The target is the DUF559 domain-containing protein from Scardovia.

Target sequence: MVEMVSPPGLMLFRQPGKFEIMRYAAWERQQEALQVCSGMQMRTKHCIVASHYTAAALLGVPVPKRKPGRSFLVVRHKKDRIRLKNVSCRYWKNLDIPGALVDMGDFQCVSPEALFVQMSMELSLEQLIIFGDSLICRDRRLRLTTIRNIRHFIMLCDRCRGIRKCIKALFRMCEGTDSPQETKLRLDLIRYGLPNPCVNHLLNNNYIDLSYPESKIGIEYDGLHHLGQISKDHERANGIQAEGWHILTVDKYITRNWASFIKFIINLYDLLRMRNTSKISLLRIPLSVPQICDRRRRL

Starting binder sequence: MSSNGDPDFQRRAERAVERAQRALASNDIRRLRRAIKEIEKVVKRASGYVRKIALKILKILVNRLKLRLAKQ

This is the structural model for those sequences.
Amino acid sequence: MVEMVSPPGLMLFRQPGKFEIMRYAAWERQQEALQVCSGMQMRTKHCIVASHYTAAALLGVPVPKRKPGRSFLVVRHKKDRIRLKNVSCRYWKNLDIPGALVDMGDFQCVSPEALFVQMSMELSLEQLIIFGDSLICRDRRLRLTTIRNIRHFIMLCDRCRGIRKCIKALFRMCEGTDSPQETKLRLDLIRYGLPNPCVNHLLNNNYIDLSYPESKIGIEYDGLHHLGQISKDHERANGIQAEGWHILTVDKYITRNWASFIKFIINLYDLLRMRNTSKISLLRIPLSVPQICDRRRRL
Amino acid sequence: MSSNGDPDFQRRAERAVERAQRALASNDIRRLRRAIKEIEKVVKRASGYVRKIALKILKILVNRLKLRLAKQ
Repeated sequence: MVEMVSPPGLMLFRQPGKFEIMRYAAWERQQEALQVCSGMQMRTKHCIVASHYTAAALLGVPVPKRKPGRSFLVVRHKKDRIRLKNVSCRYWKNLDIPGALVDMGDFQCVSPEALFVQMSMELSLEQLIIFGDSLICRDRRLRLTTIRNIRHFIMLCDRCRGIRKCIKALFRMCEGTDSPQETKLRLDLIRYGLPNPCVNHLLNNNYIDLSYPESKIGIEYDGLHHLGQISKDHERANGIQAEGWHILTVDKYITRNWASFIKFIINLYDLLRMRNTSKISLLRIPLSVPQICDRRRRL
Repeated sequence: MSSNGDPDFQRRAERAVERAQRALASNDIRRLRRAIKEIEKVVKRASGYVRKIALKILKILVNRLKLRLAKQ
């Protein structure tokens, strides 16, 4: 049985840390989805199986795409389809695969592994990688599965749509990430021809979001809220600088503005060239996400 | 007159949220009713962000109580 995300101590009167914000958002989505699914279950004779966007909410995993006002169910047989207002109910044969379901008490939900397969048909390849990294994230209260478990479930799937996209996404997914925004940044670095960065490298009890440890270069997304306290942020920065590291900070305003983002990319490239013996070539036109997921393509 | 700044109110609000979480996890009618009453007190005195969060929690609690009573 999959446990619900426990709400972090709610920080009404102090500034919450990044994980506290994410855990509360997940808990809120879970409670809302539980309410909806319990109501649907009371109106139907057979045990419902929550799927797609509804299952993601129940499991507390963020999805980079929205379907407001709709709930998603799957059934084992076409004859069992349920017709309810604002409910999508689809036949899905992969429900018979061992590990496809988790128990929610009064109803069932697809497992995190089954959900990954389902969402491959709903999401772009980039969105699927971001979603997949959220399933296998660093935070123990938010993490739902592993790459190994996802691969195992995919191997059991029989001619399911989206399996090839799942395999491509698995090539670029990374366990232990902290947020969707960090995954997107990591993918953008690779798209510009930079090496795949290390995720959450540990240095003197500090996790560095993205890094090139041999070059002692770190990249942090929205550093103001990284540890939840300003004084701890200063102590952290001082300790990192004392170890000879150079930290670049990025926020949404930099990543949303093409000129600012390119300036950041060029600065990072210059630092990597100065501190790294490996040859690196910066791409003027970034590769697409499908291109960086193609093992046969050279960067 | 901002209740958000009152330390006694802050402690009461935090306890009300903790009680709400436990009530939702237990799905117990008595605990849900008590949690609703305590969150209502927070909503009455809170402003800004604190009030917004308290209203969201209250909505969740009320909807859960309705479902729980319908299952009796």

All structures and binding outcomes described here are computed predictions, not laboratory measurements.

What happens with N4Q/L67I, in a loop and in helix 3 of the binder? This candidate is inferior to the starting design by the score. Position 4 only grazes target F13 with either side chain. L67 lies against target Q35 and S38, whereas isoleucine reaches only Q35, and binder N63 loses its backbone hydrogen bond with Q35. Branching closer to the backbone may fit this spot less well, though the two substitutions are not tested separately.

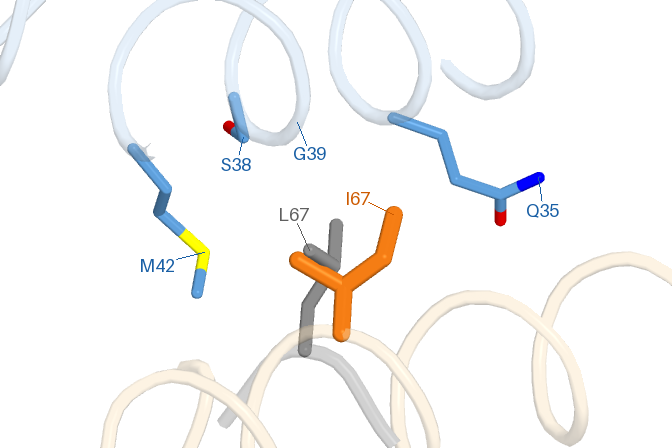
L67I near target Q35, S38, G39 and M42, with the old side chain in gray, the new one in orange and target residues in blue. Each close-up shows one of several predicted models, with close polar atoms joined by dashes; only those that persist from model to model count as bonds in the text.

How does A13Y/V50I fare, in helices 1 and 3? It is expected to be a far weaker binder than the starting design, and the model cannot place it reliably on the target. Binder A13 and V50 both originally touch target F13, with V50 also meeting L12. Enlarging both could crowd the space around that ring, but there is no dependable structure to confirm it.

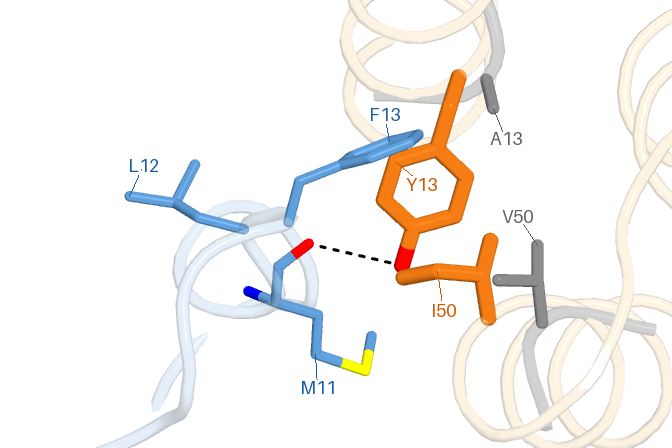
A13Y/V50I beside target M11, L12 and F13.

What about E14Y/V17I, both in helix 1? By the score it is inferior, so the starting design remains the current lead. Tyrosine keeps the glutamate's contact with target F13, and adds packing and a backbone hydrogen bond at L12. Position 17 shifts from target L10 to L12, while binder N4, Y49 and I57 gain contacts with target F13, P16 and W27, respectively. These gains do not explain the result, a reminder that more contact need not mean a better fit.

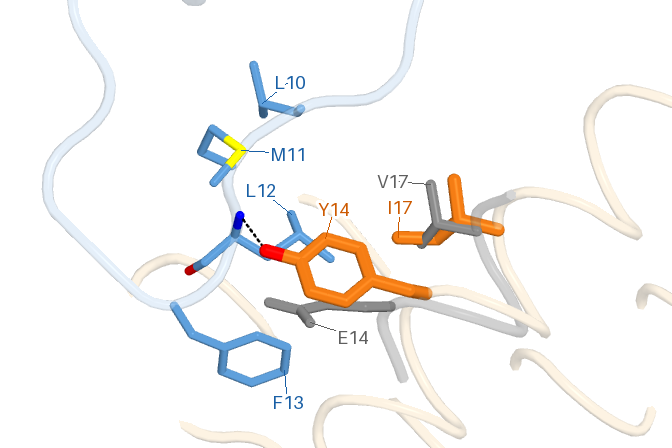
E14Y/V17I with target L10, M11, L12 and F13.

And E14Q/Q21M, also in helix 1? This candidate is expected to be a stronger binder and becomes the current lead. Where E14 rested on target F13, glutamine hydrogen bonds to the backbone of L10 and L12 and lies against M11. Its amide can both donate and accept hydrogen bonds, which suits an exposed loop backbone. Q21 touched only target P7, while the flexible, nonpolar methionine reaches P7, P8 and W27. Either substitution or both could supply the gain, and both are carried forward.

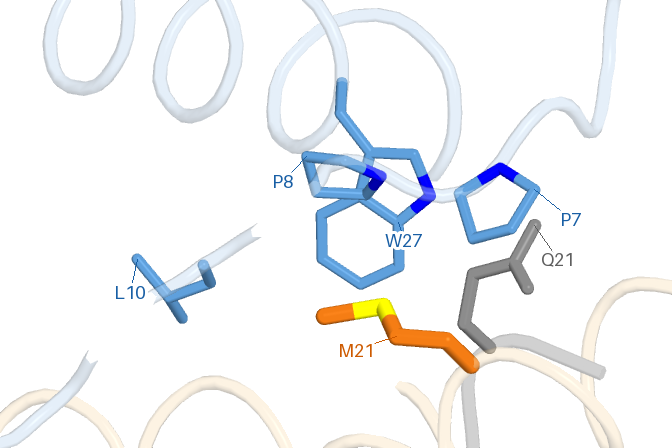
Q21M among target P7, P8, L10 and W27.

What does R33K do in helix 2? The score is essentially unchanged, and the current lead stays. Neither side chain makes lasting contact with the target, and the swap keeps the positive charge, so there is little reason to expect a difference.

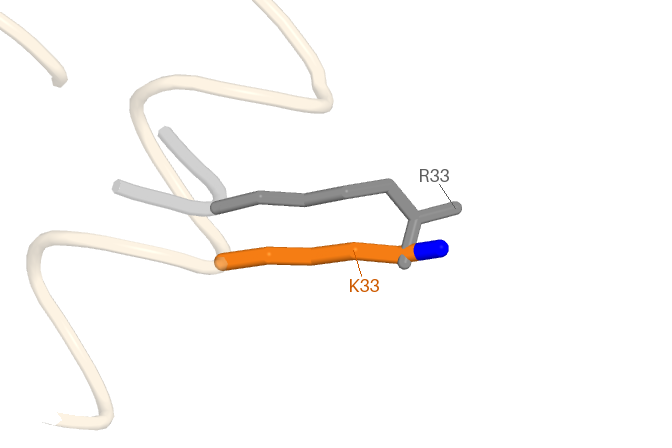
R33K, with no target residue near enough to draw.

How does M21F/I60T compare, in helices 1 and 3? The prediction is for a weaker binder than the current lead. Phenylalanine meets the same target residues as methionine: P7, P8 and W27. In the lead, binder I60 touches target W27 and Q31, but the smaller, more polar threonine keeps only Q31. Lost nonpolar cover on the tryptophan is a plausible cause, although the rigid ring at 21 may contribute.

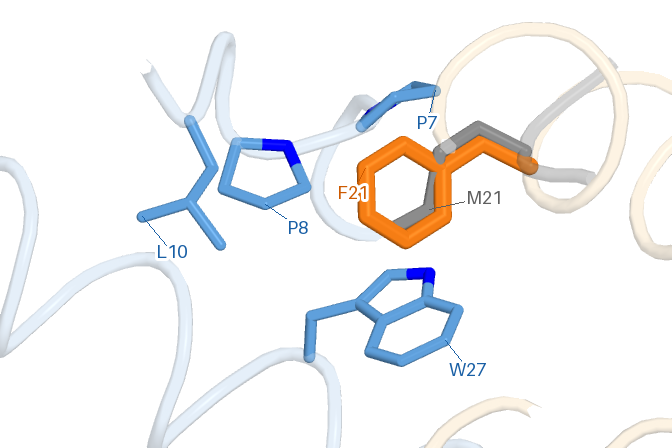
M21F with target P7, P8, L10 and W27.

What comes of L24Y/I60L, in the same two helices? It is far inferior by the score, with no trustworthy binding arrangement. Binder L24 and I60 both lean on target W27 in the current lead. Adding a bulky ring at one position while moving the branch point at the other may disrupt their shared fit around the tryptophan.

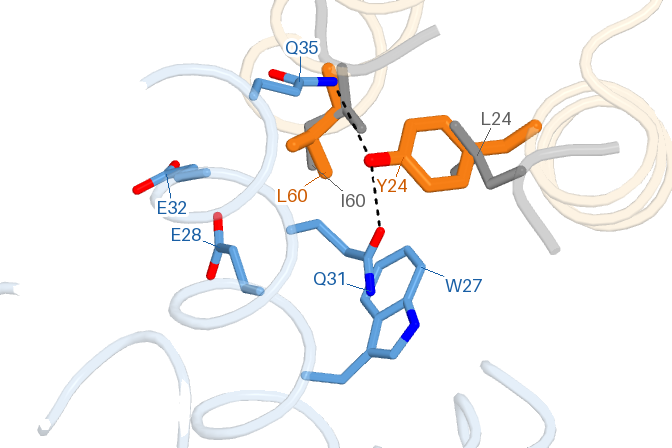
I60L and L24Y near target W27, E28, Q31, E32 and Q35.

Where does L32I, in helix 2, leave the design? It is expected to be a far stronger binder, and it takes over as the current lead. Neither leucine nor isoleucine here stays in contact with the target. The changes appear elsewhere: binder M21 now also reaches target Y24, and binder R64 recovers a backbone hydrogen bond with Q35 that the starting design had. The new side chain may adjust how the binder's helices sit together, though that is an inference and the contacts hardly account for so large a gain.

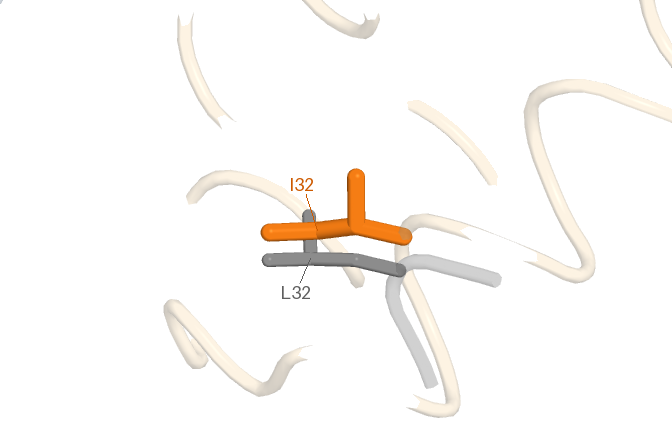
L32I, which has no target residue close enough to be shown.

What if M21Q restores the original residue in helix 1? The candidate is inferior to the current lead by the score. Glutamine still touches target P7 and W27 and forms a hydrogen bond to the backbone of P8, but gives up methionine's packing against P8 and Y24. This substitution isolates position 21, and suggests that a patch of prolines and aromatic rings favors nonpolar contact over an added hydrogen bond.

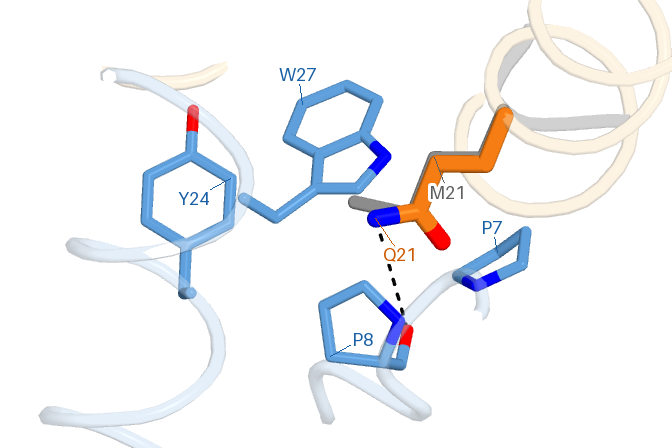
M21Q beside target P7, P8, Y24 and W27.

How about L24I/V50P, in helices 1 and 3? Its expected binding is about level with the current lead, which is kept. Isoleucine preserves the contact with target W27, and proline preserves those with L12 and F13. Binder Y49 picks up target P16, while binder R64 loses its backbone hydrogen bond with Q35. Both replacements are nonpolar and close in size to the originals, which may be why the pair is tolerated.

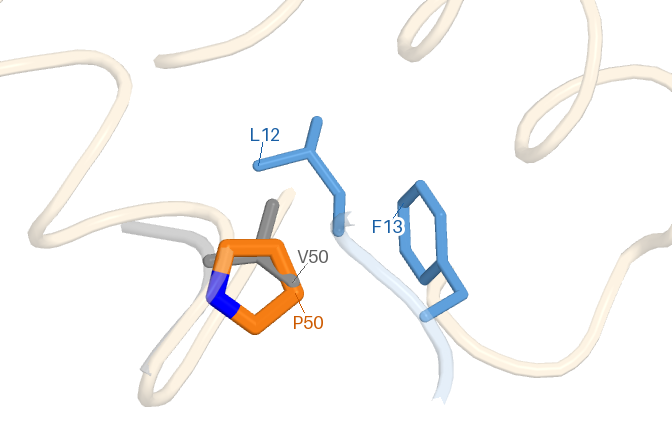
V50P next to target L12 and F13.

What is the effect of F9I/K56E, again in helices 1 and 3? A far weaker binder is predicted, and the model settles on no reliable complex. In the current lead, binder F9 rests on target F13, and binder K56 lies against target E28, its salt bridge partner in the starting design. The pair removes an aromatic partner for F13 and puts a negative charge beside another negative charge. Either could be damaging.

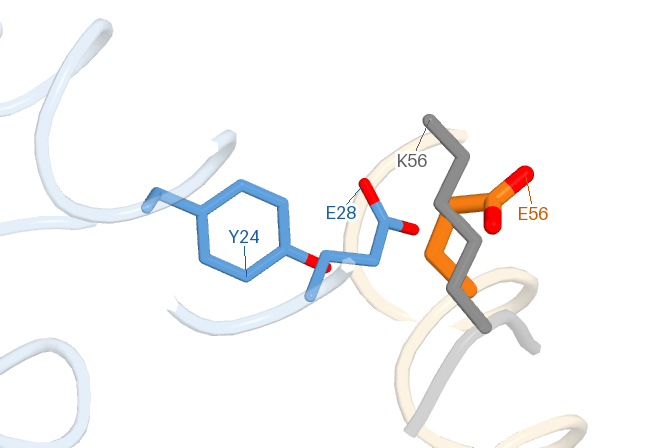
K56E near target Y24 and E28.

What does A13K do in helix 1? By the score, it is far inferior to the current lead. The alanine sits against target F13, whereas lysine hydrogen bonds to the backbone of M11. Binder V17 and V42 gain contacts around that loop, but binder Q10 loses target F13, and Q14 loses both its bond to L10 and its packing on M11. A long, charged side chain seems to rearrange a closely fitted region. Together with the earlier candidate containing A13Y, this suggests that position 13 should stay small.

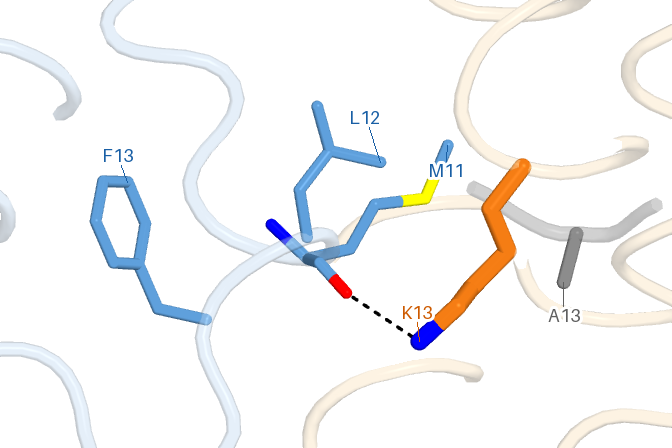
A13K with target M11, L12 and F13.

How does V17K/N63D perform, in helices 1 and 3? The score is about the same, so neither substitution is adopted. Lysine retains the valine's contact with target L12 and adds hydrogen bonds to the backbone of P8 and L10. Aspartate, like asparagine, lies against target Q35 and keeps the backbone hydrogen bond there. The new bonds bring no net gain, perhaps because they only repay the cost of drawing a charged group out of water.

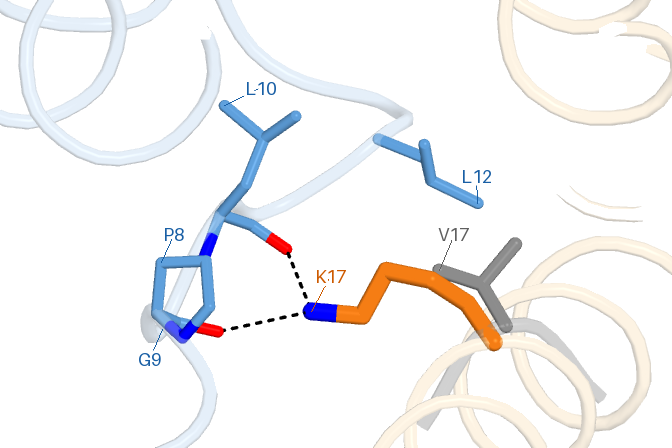
V17K alongside target P8, G9, L10 and L12.

What follows from I53M/L67F, both in helix 3? This candidate is expected to bind more weakly than the current lead. Methionine adds target L10 to the isoleucine's contacts with L12 and Y24, and binder M21 also gains L10. Phenylalanine meets target Q35, S38 and M42, just as leucine does. However, binder N63 loses its hold on Q35, and R64 loses its backbone hydrogen bond there. The larger ring may nudge this end of the helix away, though I53M could share responsibility.

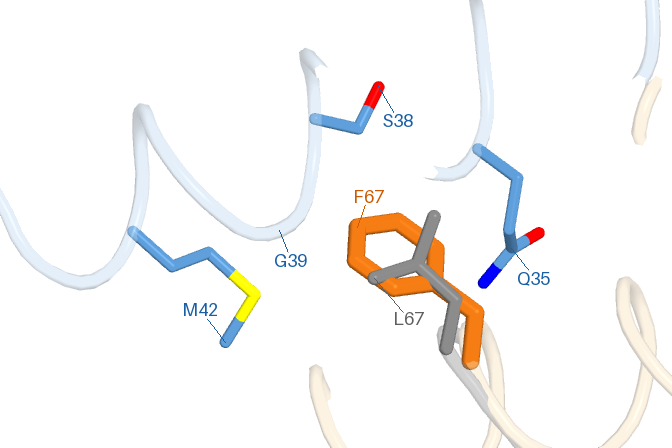
L67F near target Q35, S38, G39 and M42.

And I53V, in helix 3? It is comparable by the score, and the current lead stands. Valine, one carbon smaller, keeps target L12 but no longer reaches Y24, while binder A25 gains a contact with target P7. Touching Y24 from this position appears to be dispensable.

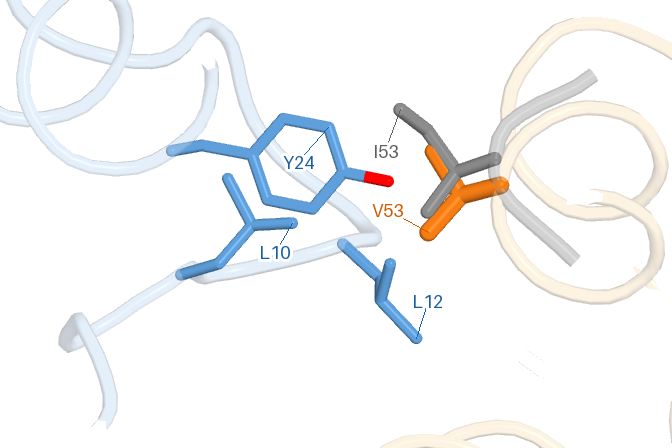
I53V with target L10, L12 and Y24.

What does Q14Y/A25Y bring to helix 1? The result is a predicted weaker binder. Glutamine hydrogen bonds to the backbone of target L10 and L12 and touches M11. Tyrosine bonds to L12 and F13 instead, and lies across M11, L12 and F13. At position 25, where alanine has no lasting contact, tyrosine reaches target V5 and P7. The added contacts do not explain the decline. Both candidates with Y14 lack the bond from that position to L10 and fare worse, but each carries a second substitution.

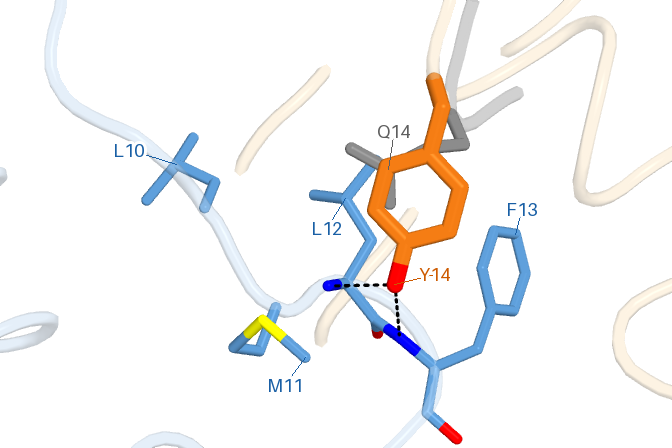
Q14Y beside target L10, M11, L12 and F13.

How does I53M/I60S, in helix 3, turn out? It is far inferior to the current lead by the score. Methionine keeps the isoleucine's contacts with target L12 and Y24. Serine at 60 loses both W27 and Q31, and binder R64 loses its backbone hydrogen bond with Q35. As with I60T, a small polar residue probably leaves a gap against the target's helix, although I53M is never tested alone.

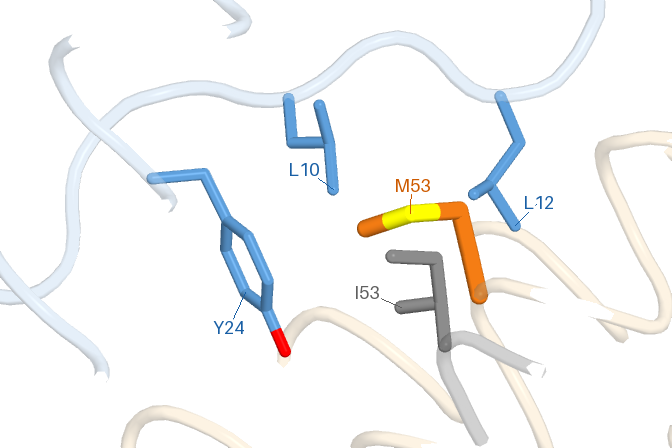
I53M near target L10, L12 and Y24.

The best design overall carries E14Q/Q21M/L32I. It has a confidently modelled interface and is expected to be a far stronger binder than the starting design.

Final binder sequence: MSSNGDPDFQRRAQRAVERAMRALASNDIRRIRRAIKEIEKVVKRASGYVRKIALKILKILVNRLKLRLAKQ

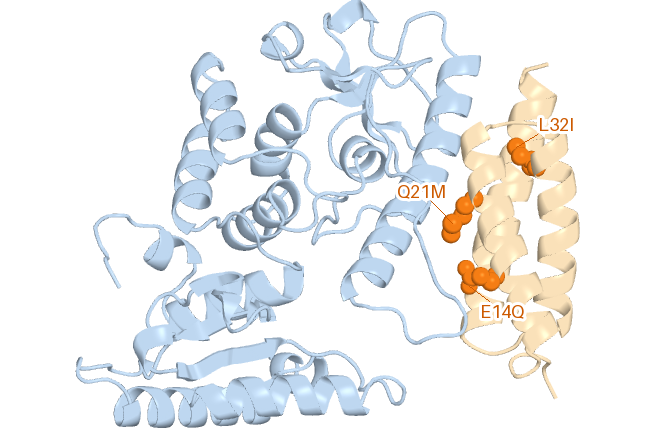
The final complex, with the target in pale blue, the binder in pale orange and the side chains that differ from the start as orange spheres.

The predictions favor a binder whose helices 1 and 3 fit closely against the target's loop from P7 to F13 and its helical face from Y24 to M42. Around target F13, they favor keeping binder F9 and Q10, a small residue at 13 and a compact nonpolar one at 50. Glutamine at 14 supplies hydrogen bonds to the loop backbone. Methionine at 21 covers the target's prolines and aromatic rings, aliphatic residues at 24 and 60 flank target W27, and isoleucine or valine at 53 meets L12.

Further along helix 3, the favored design keeps K56 beside target E28, N63 and R64 bonded to Q35, L67 against Q35, S38 and M42, and K71 in a salt bridge with D106. Away from the interface, isoleucine is strongly preferred over leucine at binder position 32.

The clearest things to avoid are lysine at 13 and glutamine at 21, each tested alone. Paired substitutions also argue, less directly, against tyrosine at 13, 14 or 24, a negative charge at 56, small polar residues at 60 and reshaping L67. In these predictions, preserving the fit counts for more than adding contacts.